# Questions on a nanobody for a Kurthia YopX domain

A tyrosine on one of the target's strands stands out at this site, because the nanobody surrounds it with framework side chains. The target is a YopX protein domain-containing protein from Kurthia, possibly a single domain of it.

Target sequence: MGNYRTGDKVVIRKDLIIDKWYDGLVWCKWKEHLKHLDYAVIVDVYGDGIYMIENGWVISELMIHQDK

Starting nanobody: EVQLVESGGGLVQPGGSLRLSCAASGVTSSDSSMGWFRQAPGKGREFVATHGLRKGGSRTNYADSVKGRFTISRDNAGNSVYLQMNSLRAEDTAVYYCLFESYDDDVPPGQARYWGQGTQVTVSS

Here is the predicted structure of the unmutated complex.
């Protein structure tokens, strides 16, 4: 179950580590620019905390900054 | 340039098994996520399973609804992915799509994702 819906604006965590796995997805070097966006827009919801953001990247809910 | 072809779909009775295959062509690096998503009529596309391969390490992830019944695997070259589906239920009926996403450090942002055309799985008595 995921917390987000299509159209939601989410902030990517700044503490993601290159080559570390998050829900079976890796955070790799070319994804680093996502940390500097003001937000990313959810464009597809796949369930189980798996989403697509604008520009076609599949991400895990574990990559999304959670409120304090 | 990457093209994905799914196969292995068909009609099967509840409790039966099927094995899906997805072959990628045009791939220059095995560092990638390959996975399965499915879409039932009138519903959104949902996550089934992924297999990530990066610098010799690998990880899998499964939707809660398929854990223990489905197994994702990948060939040694990393260009094909398989989904063994056991104990099939009517709610597993869907078109199953293969997704490829490159982890290559040199791929431009937003240019590394490809979907297959889909293969139909029907579970019906």

All structures and effects on binding here are estimates from a structure prediction model, not measurements. Numbering runs sequentially along each chain and follows no antibody scheme. Residues belong to the binder unless marked as the target's.

The tyrosine is target Tyr46, held by Phe37, Arg45, Phe47 and Trp115. Among the binding loops, CDR2 lies by target Asp19 and Trp21, while CDR3 reaches target Val26 to Lys31 and Gly56 to Val58. Each mutant is made from the working design, the best so far, and compared with it.

## CDR2 and CDR3 along the target's tryptophans

Q: Do Asp104→Leu and Gln111→Ile enhance affinity over the starting design?

A: No, predicted affinity is greatly diminished. Asp104 in CDR3 makes a backbone hydrogen bond with target Trp30, while Gln111 has no steady contact. The mutant cannot be placed reliably. Leucine keeps the same backbone atoms, so the cause may lie in the loop's shape, and either change could be responsible.

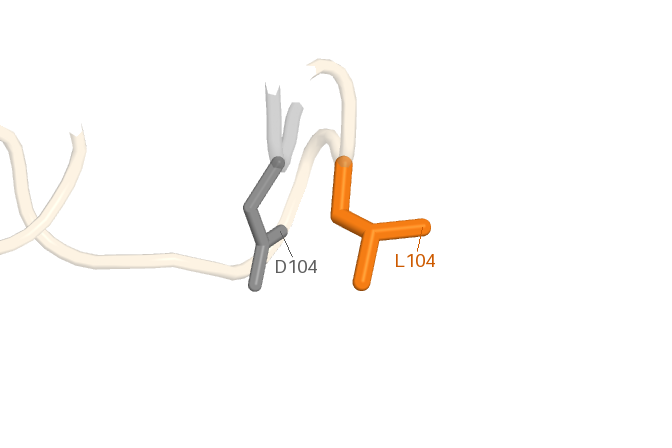
Asp104→Leu, with the old side chain gray and the new one orange; target residues, blue in these close-ups, are too distant to appear. Only one of the repeated predictions is pictured each time, with dashes for its possible hydrogen bonds; a bond that most other predictions lack is treated as absent in the text.

Q: Do Arg59→Thr and Gly110→Lys give the target a stronger partner?

A: No, a weaker one is predicted, with no dependable pose. Arg59 in CDR2 rests against target Trp21, and short threonine may cover that ring less well. Gly110 makes no lasting contact, but lysine could restrict how CDR3 bends.

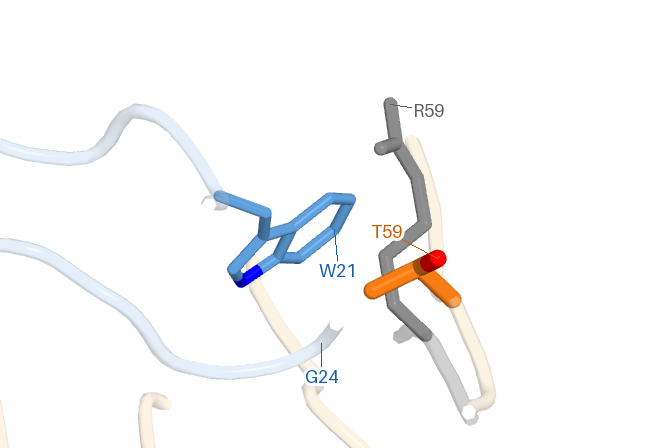
Arg59→Thr beside target Trp21 and Gly24.

Q: Does Arg54→His reduce affinity for the target?

A: No, it raises predicted affinity, and His54 enters the working design. Arginine at this CDR2 position forms a salt bridge with target Asp19 and lies against target Trp21 and Val26. Histidine keeps both nonpolar neighbours, and now touches and hydrogen-bonds to that aspartate. A compact side chain seems to matter more here than the salt bridge.

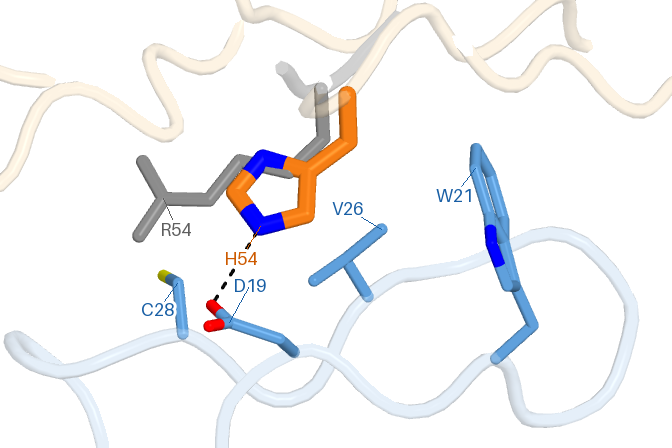
Arg54→His among target Asp19, Trp21, Val26 and Cys28.

Q: Is affinity enhanced by Arg59→Ser, Glu101→Asp and Arg113→Lys together?

A: No, modelled affinity is diminished. Ser59 still meets target Trp21. In CDR3, the shorter Asp101 keeps the salt bridge to target Lys31 but no longer reaches target Trp57. Lys113 lies against target Gly56 and Trp57, giving up arginine's contact with target Met52 and its hydrogen bond to the target Gly56 backbone. Preserving charge at 101 and 113 does not preserve every contact.

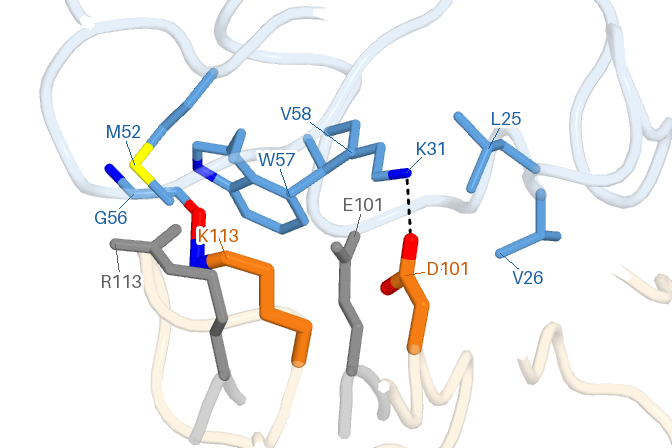
Arg113→Lys and Glu101→Asp near target Lys31, Met52, Gly56 and Trp57.

Q: Would Lys55→Tyr, Ser102→Asp and Asp105→Phe make a stronger partner?

A: No, a far weaker one is expected, and its position is uncertain. Tyrosine cannot reproduce the salt bridge from Lys55 in CDR2 to target Asp19. In CDR3, Ser102 only grazes target Cys28 and Trp57, and Asp105 lies against target Lys29. Moving a negative charge from beside a lysine toward nonpolar groups may add to the cost.

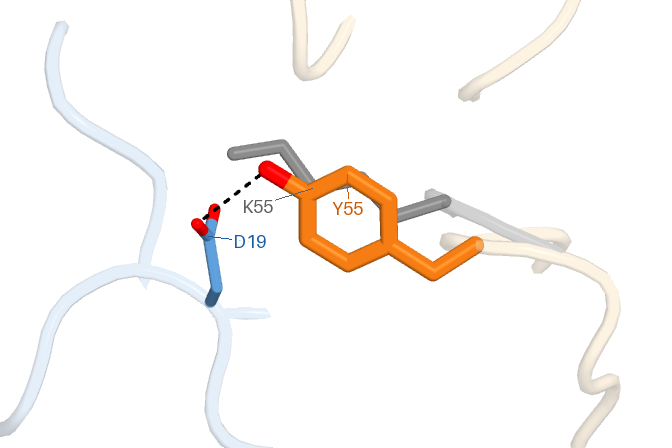
Lys55→Tyr beside target Asp19.

## CDR1 and the loops around target Trp21 and Val26

Q: Do Ser33→Phe and His54→Trp reduce affinity?

A: Yes, predicted affinity falls sharply, and no trustworthy pose emerges. Ser33 in CDR1 just brushes target Leu25, while His54 fits among target Asp19, Trp21 and Val26. Aromatic rings often suit such nonpolar neighbours, but these two may need more room than the site offers.

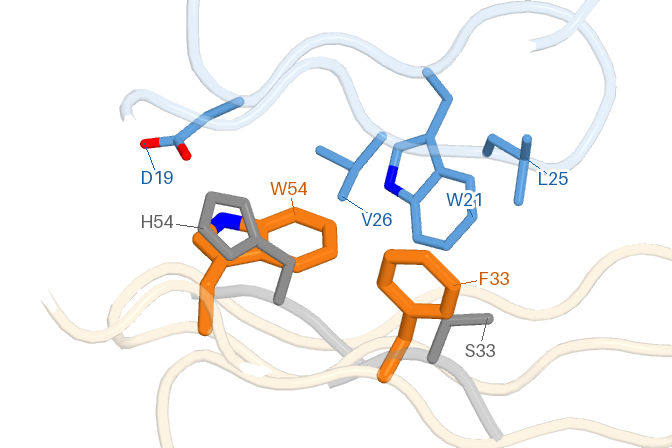
His54→Trp and Ser33→Phe near target Asp19, Trp21, Leu25 and Val26.

Q: Does the mutant with Ser58→Pro, Arg59→Lys and Asp104→Gly show enhanced affinity?

A: No, computed affinity is much diminished, without a settled pose. Ser58 skims target Trp21, Arg59 leans on it, and the Asp104 backbone bonds to target Trp30. Proline could distort CDR2, glycine could loosen CDR3, and lysine lacks arginine's flat end for covering a ring. These possibilities cannot be separated.

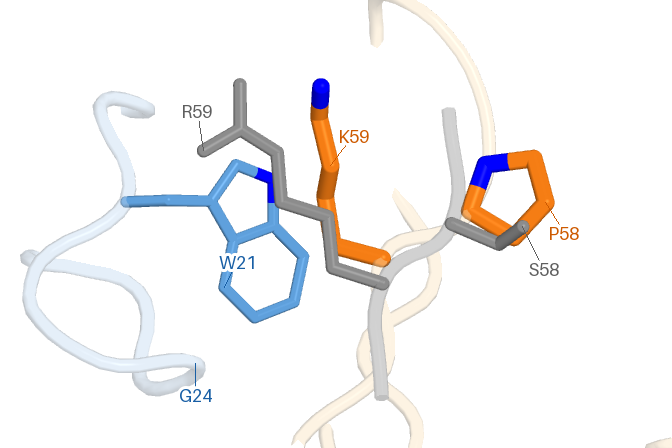
Arg59→Lys and Ser58→Pro beside target Trp21 and Gly24.

Q: Do Tyr103→Asn and Arg113→Asn, both in CDR3, give the target a stronger partner?

A: Yes, a stronger one is predicted, and both join the working design. Asn103 still touches target Val26, but loses tyrosine's hydrogen bond to that backbone and its contact with target Cys28. Asn113 keeps the bond to target Gly56 and lets go of target Met52.

Meanwhile, Glu101 gains a hydrogen bond to the target Val58 backbone, and Asp105 comes near the like-charged target Asp19. Smaller side chains may let the loop settle differently.

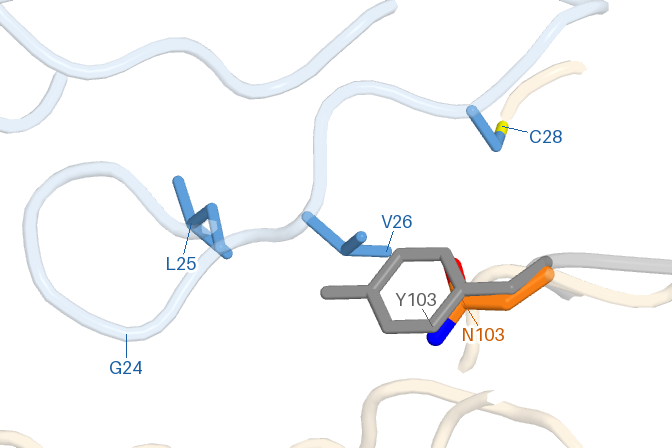
Tyr103→Asn near target Leu25, Val26 and Cys28.

Q: Is affinity reduced by Gly52→Trp and Arg59→Ile in CDR2?

A: Yes, steeply in the prediction, which finds no reliable placement. Gly52 lightly contacts target Trp21 and Gly24, and Arg59 rests on both. A glycine this close to the target may leave little space for tryptophan, though the loss of arginine could also matter.

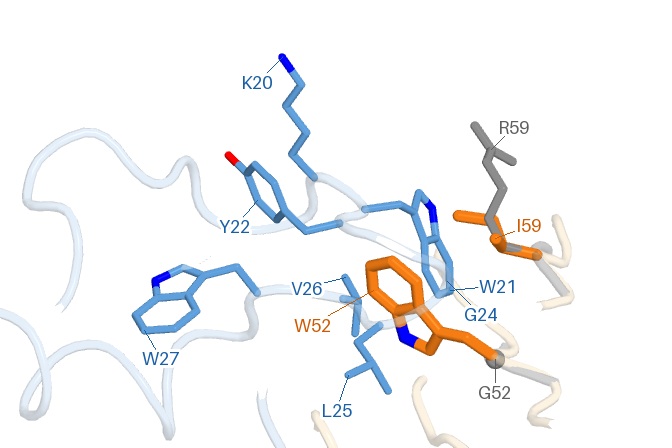
Gly52→Trp and Arg59→Ile, overlaid on the earlier design's pose, near target Trp21, Gly24 and Val26.

Q: Do Thr50→Lys, Arg59→Ser and Glu101→Ile enhance affinity?

A: No, expected affinity is far lower, and the pose is unresolved. Thr50 in CDR2 sits at the edge of contact with target Gly24, and Arg59 covers target Trp21 and Gly24. Glu101 pairs with target Lys31 and bonds to the target Val58 backbone. An isoleucine side chain can do neither, a plausible part of the loss.

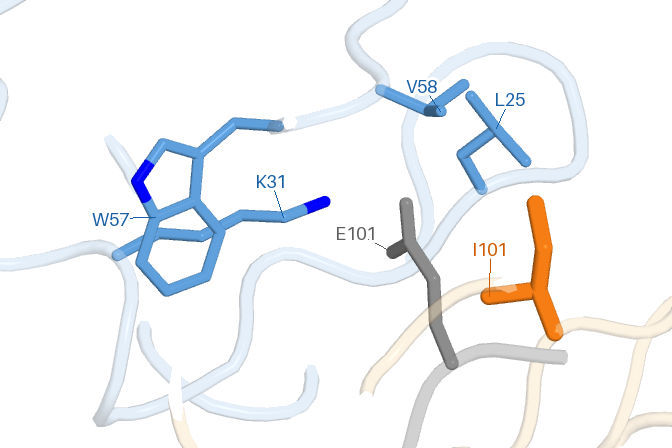
Glu101→Ile near target Leu25, Lys31, Trp57 and Val58.

## The rim and centre of the loop interface

Q: Does the target gain a stronger partner from Lys55→Tyr, Asp105→Trp and Ala112→Leu?

A: No, a much weaker one is predicted. Tyr55 loses the salt bridge and scarcely reaches target Asp19. Trp105 removes the like-charge pairing with that aspartate, keeps its contact and backbone bond with target Lys29, and adds target Ile18. Leu112 in CDR3 adds target Asn55 to alanine's contacts with target Gly56 and Trp57, and Phe37 picks up target Ile50. The lost salt bridge may contribute, but the contacts do not readily explain so large a drop.

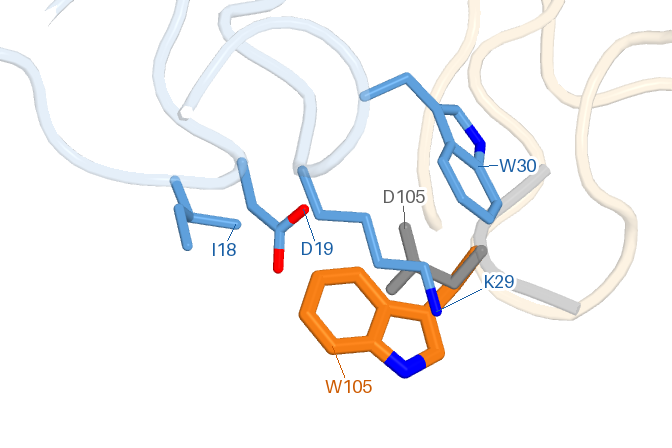
Asp105→Trp near target Ile18, Asp19, Lys29 and Trp30.

Q: Does the reversal Asn103→Tyr reduce affinity?

A: Yes, it reduces modelled affinity. Asn103 simply touches target Val26, whereas tyrosine also recovers the hydrogen bond to its backbone and the contact with target Cys28. This single change shows that asparagine is preferred in this design despite its sparser contacts. Tyrosine's bulk may carry a cost elsewhere in the loop.

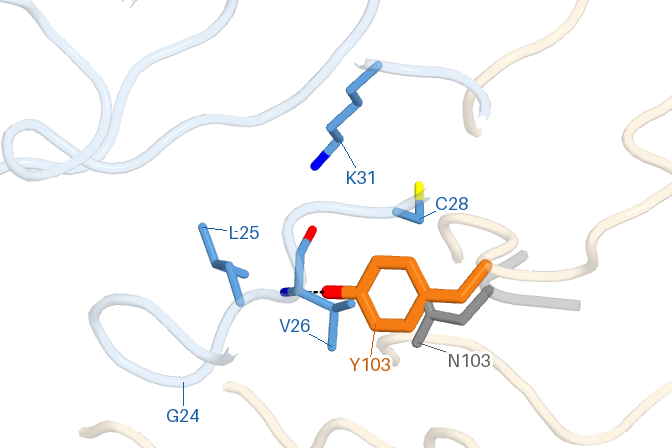
Asn103→Tyr near target Val26, Cys28 and Lys31.

Q: Is affinity enhanced by Ser33→Asp, His54→Val and Ala112→Asn?

A: Yes, predicted affinity is enhanced, and all three pass into the working design. Where Ser33 has no steady contact, Asp33 lies against target Leu25 and Val26 and hydrogen-bonds to the latter's backbone. Val54 keeps target Trp21 and Val26 but releases target Asp19. Asn112 retains target Gly56 and Trp57 and adds a bond to the target Asn55 backbone.

Elsewhere, Thr50 gains a bond to the target Asp23 backbone and contact with target Leu25, and Phe37 meets target Ile50. Lys55 loses its contact and salt bridge with target Asp19. The new backbone bonds may outweigh those losses, although no single change can be credited.

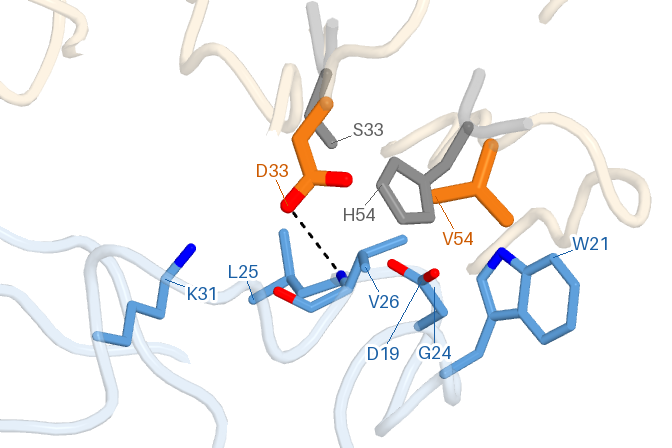
His54→Val and Ser33→Asp near target Asp19, Trp21, Leu25 and Val26.

## Beside target Gly24 and Val58

Q: Does Thr50→Asp make the nanobody a stronger partner?

A: No, a far weaker one is computed, with no credible pose. Threonine offers a hydroxyl to the target Asp23 backbone and a nonpolar face to target Leu25. Aspartate cannot ordinarily donate a hydrogen bond, and it would probably put negative charge in a sheltered spot near the target's own aspartate.

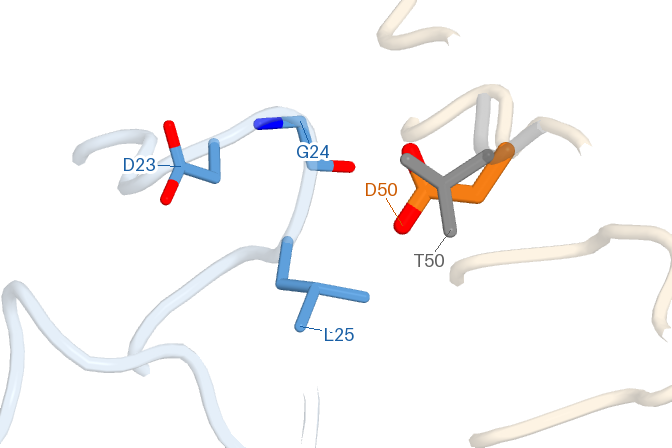
Thr50→Asp, overlaid on the earlier design's pose, near target Asp23, Gly24 and Leu25.

Q: Does Leu99→Ile reduce affinity?

A: Yes, predicted affinity drops greatly, and the mutant has no secure placement. Leu99, at the base of CDR3, rests against target Val58. Isoleucine is just as large and similarly nonpolar but branches nearer the backbone, so shape is the likely issue.

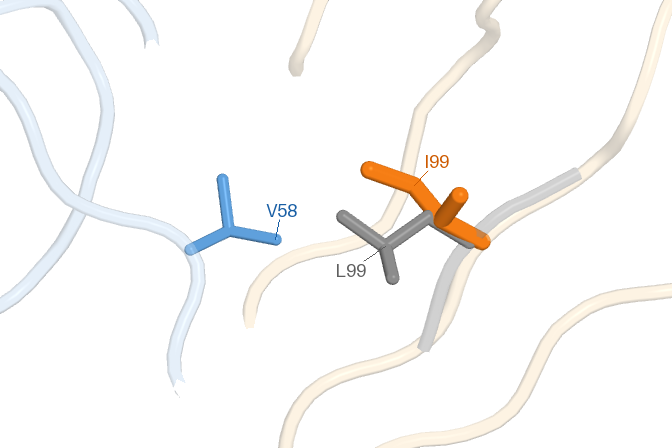
Leu99→Ile, overlaid on the earlier design's pose, beside target Val58.

Q: Do Glu101→Phe and Pro109→Phe enhance affinity?

A: No, modelled affinity is greatly diminished, and the pose becomes uncertain. Glu101 links target Lys31 to the target Val58 backbone while touching target Trp57 and Val58. Pro109 lies against target Trp30. The phenylalanines remove both a charge partner and a proline that may hold CDR3 in shape.

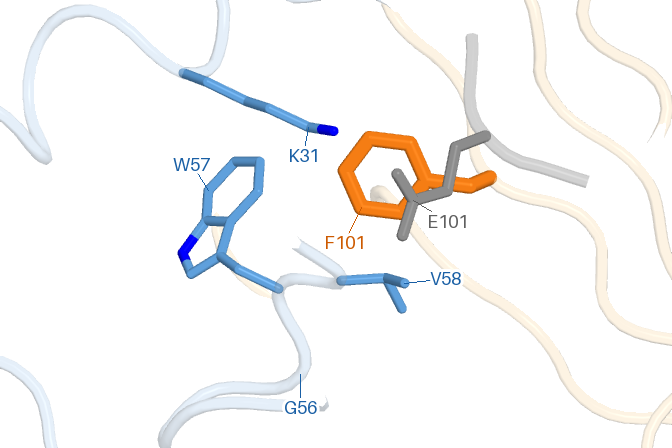
Glu101→Phe near target Lys31, Gly56, Trp57 and Val58.

Q: Does His51→Val give the target a stronger partner?

A: No, a much weaker one is expected. Either residue at this CDR2 position only brushes target Gly24. However, neighbouring Thr50 loses its bond to the target Asp23 backbone, while Val54 gains contact with target Asp19. This suggests that His51 helps position the loop.

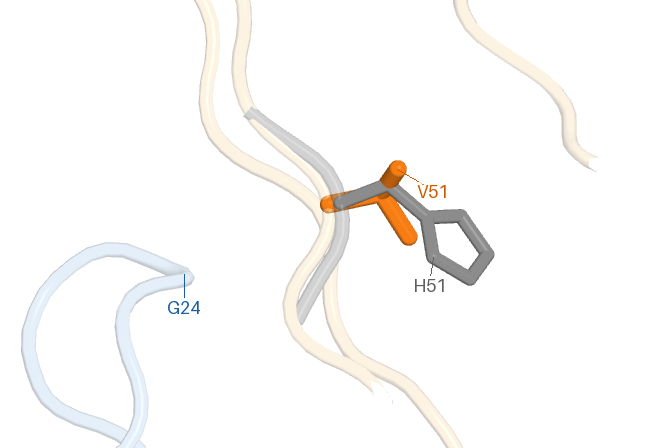
His51→Val beside target Gly24.

Q: Is affinity reduced by Ser58→Tyr?

A: Yes, by a wide margin in the prediction, with no convincing pose. Ser58 makes only glancing contact with target Trp21, which does little to explain the result. Tyrosine may crowd that ring or disturb CDR2.

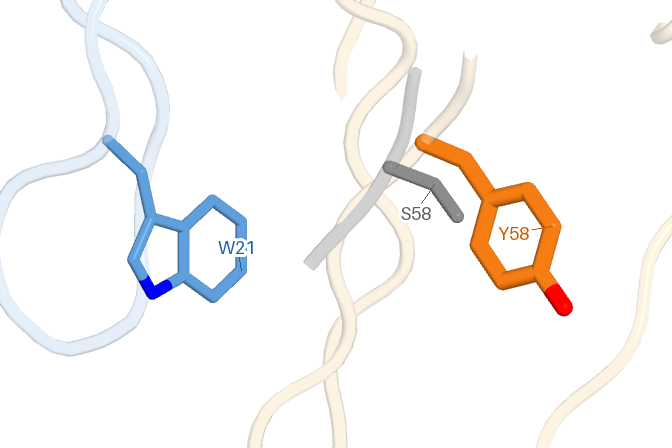
Ser58→Tyr beside target Trp21.

## The whole interface

The best design overall carries Ser33→Asp, Arg54→Val, Tyr103→Asn, Ala112→Asn and Arg113→Asn. It is predicted to bind far better than the starting nanobody, with a confidently modelled interface.

Final sequence: EVQLVESGGGLVQPGGSLRLSCAASGVTSSDSDMGWFRQAPGKGREFVATHGLVKGGSRTNYADSVKGRFTISRDNAGNSVYLQMNSLRAEDTAVYYCLFESNDDDVPPGQNNYWGQGTQVTVSS

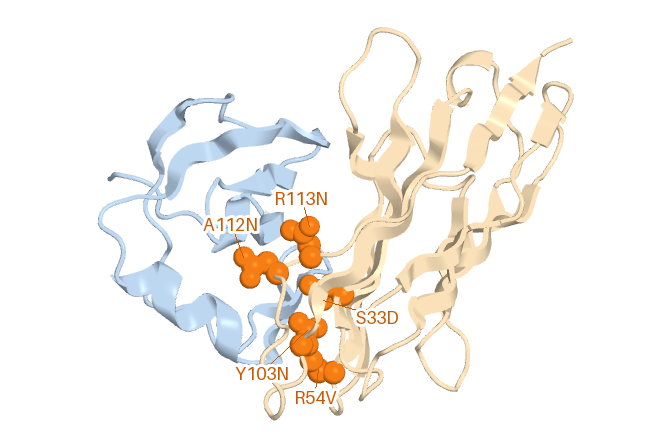
The final complex, with the target pale blue, the binder pale orange and side chains that differ from the start as orange spheres.

The predictions favor a binder with large framework side chains around target Tyr46, although Phe37, Arg45, Phe47 and Trp115 are never varied. They also favor compact polar residues that reach the target's backbone: Asp33 to target Val26, Thr50 to target Asp23, Asn112 to target Asn55 and Asn113 to target Gly56. Glu101 supplies both the charge for target Lys31 and the reach for target Val58.

The preferred nonpolar contacts are close fits, with Val54 against target Trp21 and Val26, Leu99 against target Val58, and prolines 108 and 109 against target Trp30. Asparagine is favored over tyrosine at 103. Arg59 is worth keeping beside target Trp21, though every replacement comes with other changes. A salt bridge to target Asp19 appears dispensable.

The predictions disfavor aspartate at 50, valine at 51, tyrosine at 58 and isoleucine at 99. More broadly, they argue against adding bulky aromatic side chains to these loops, since every mutant that does so is modelled as a weaker binder.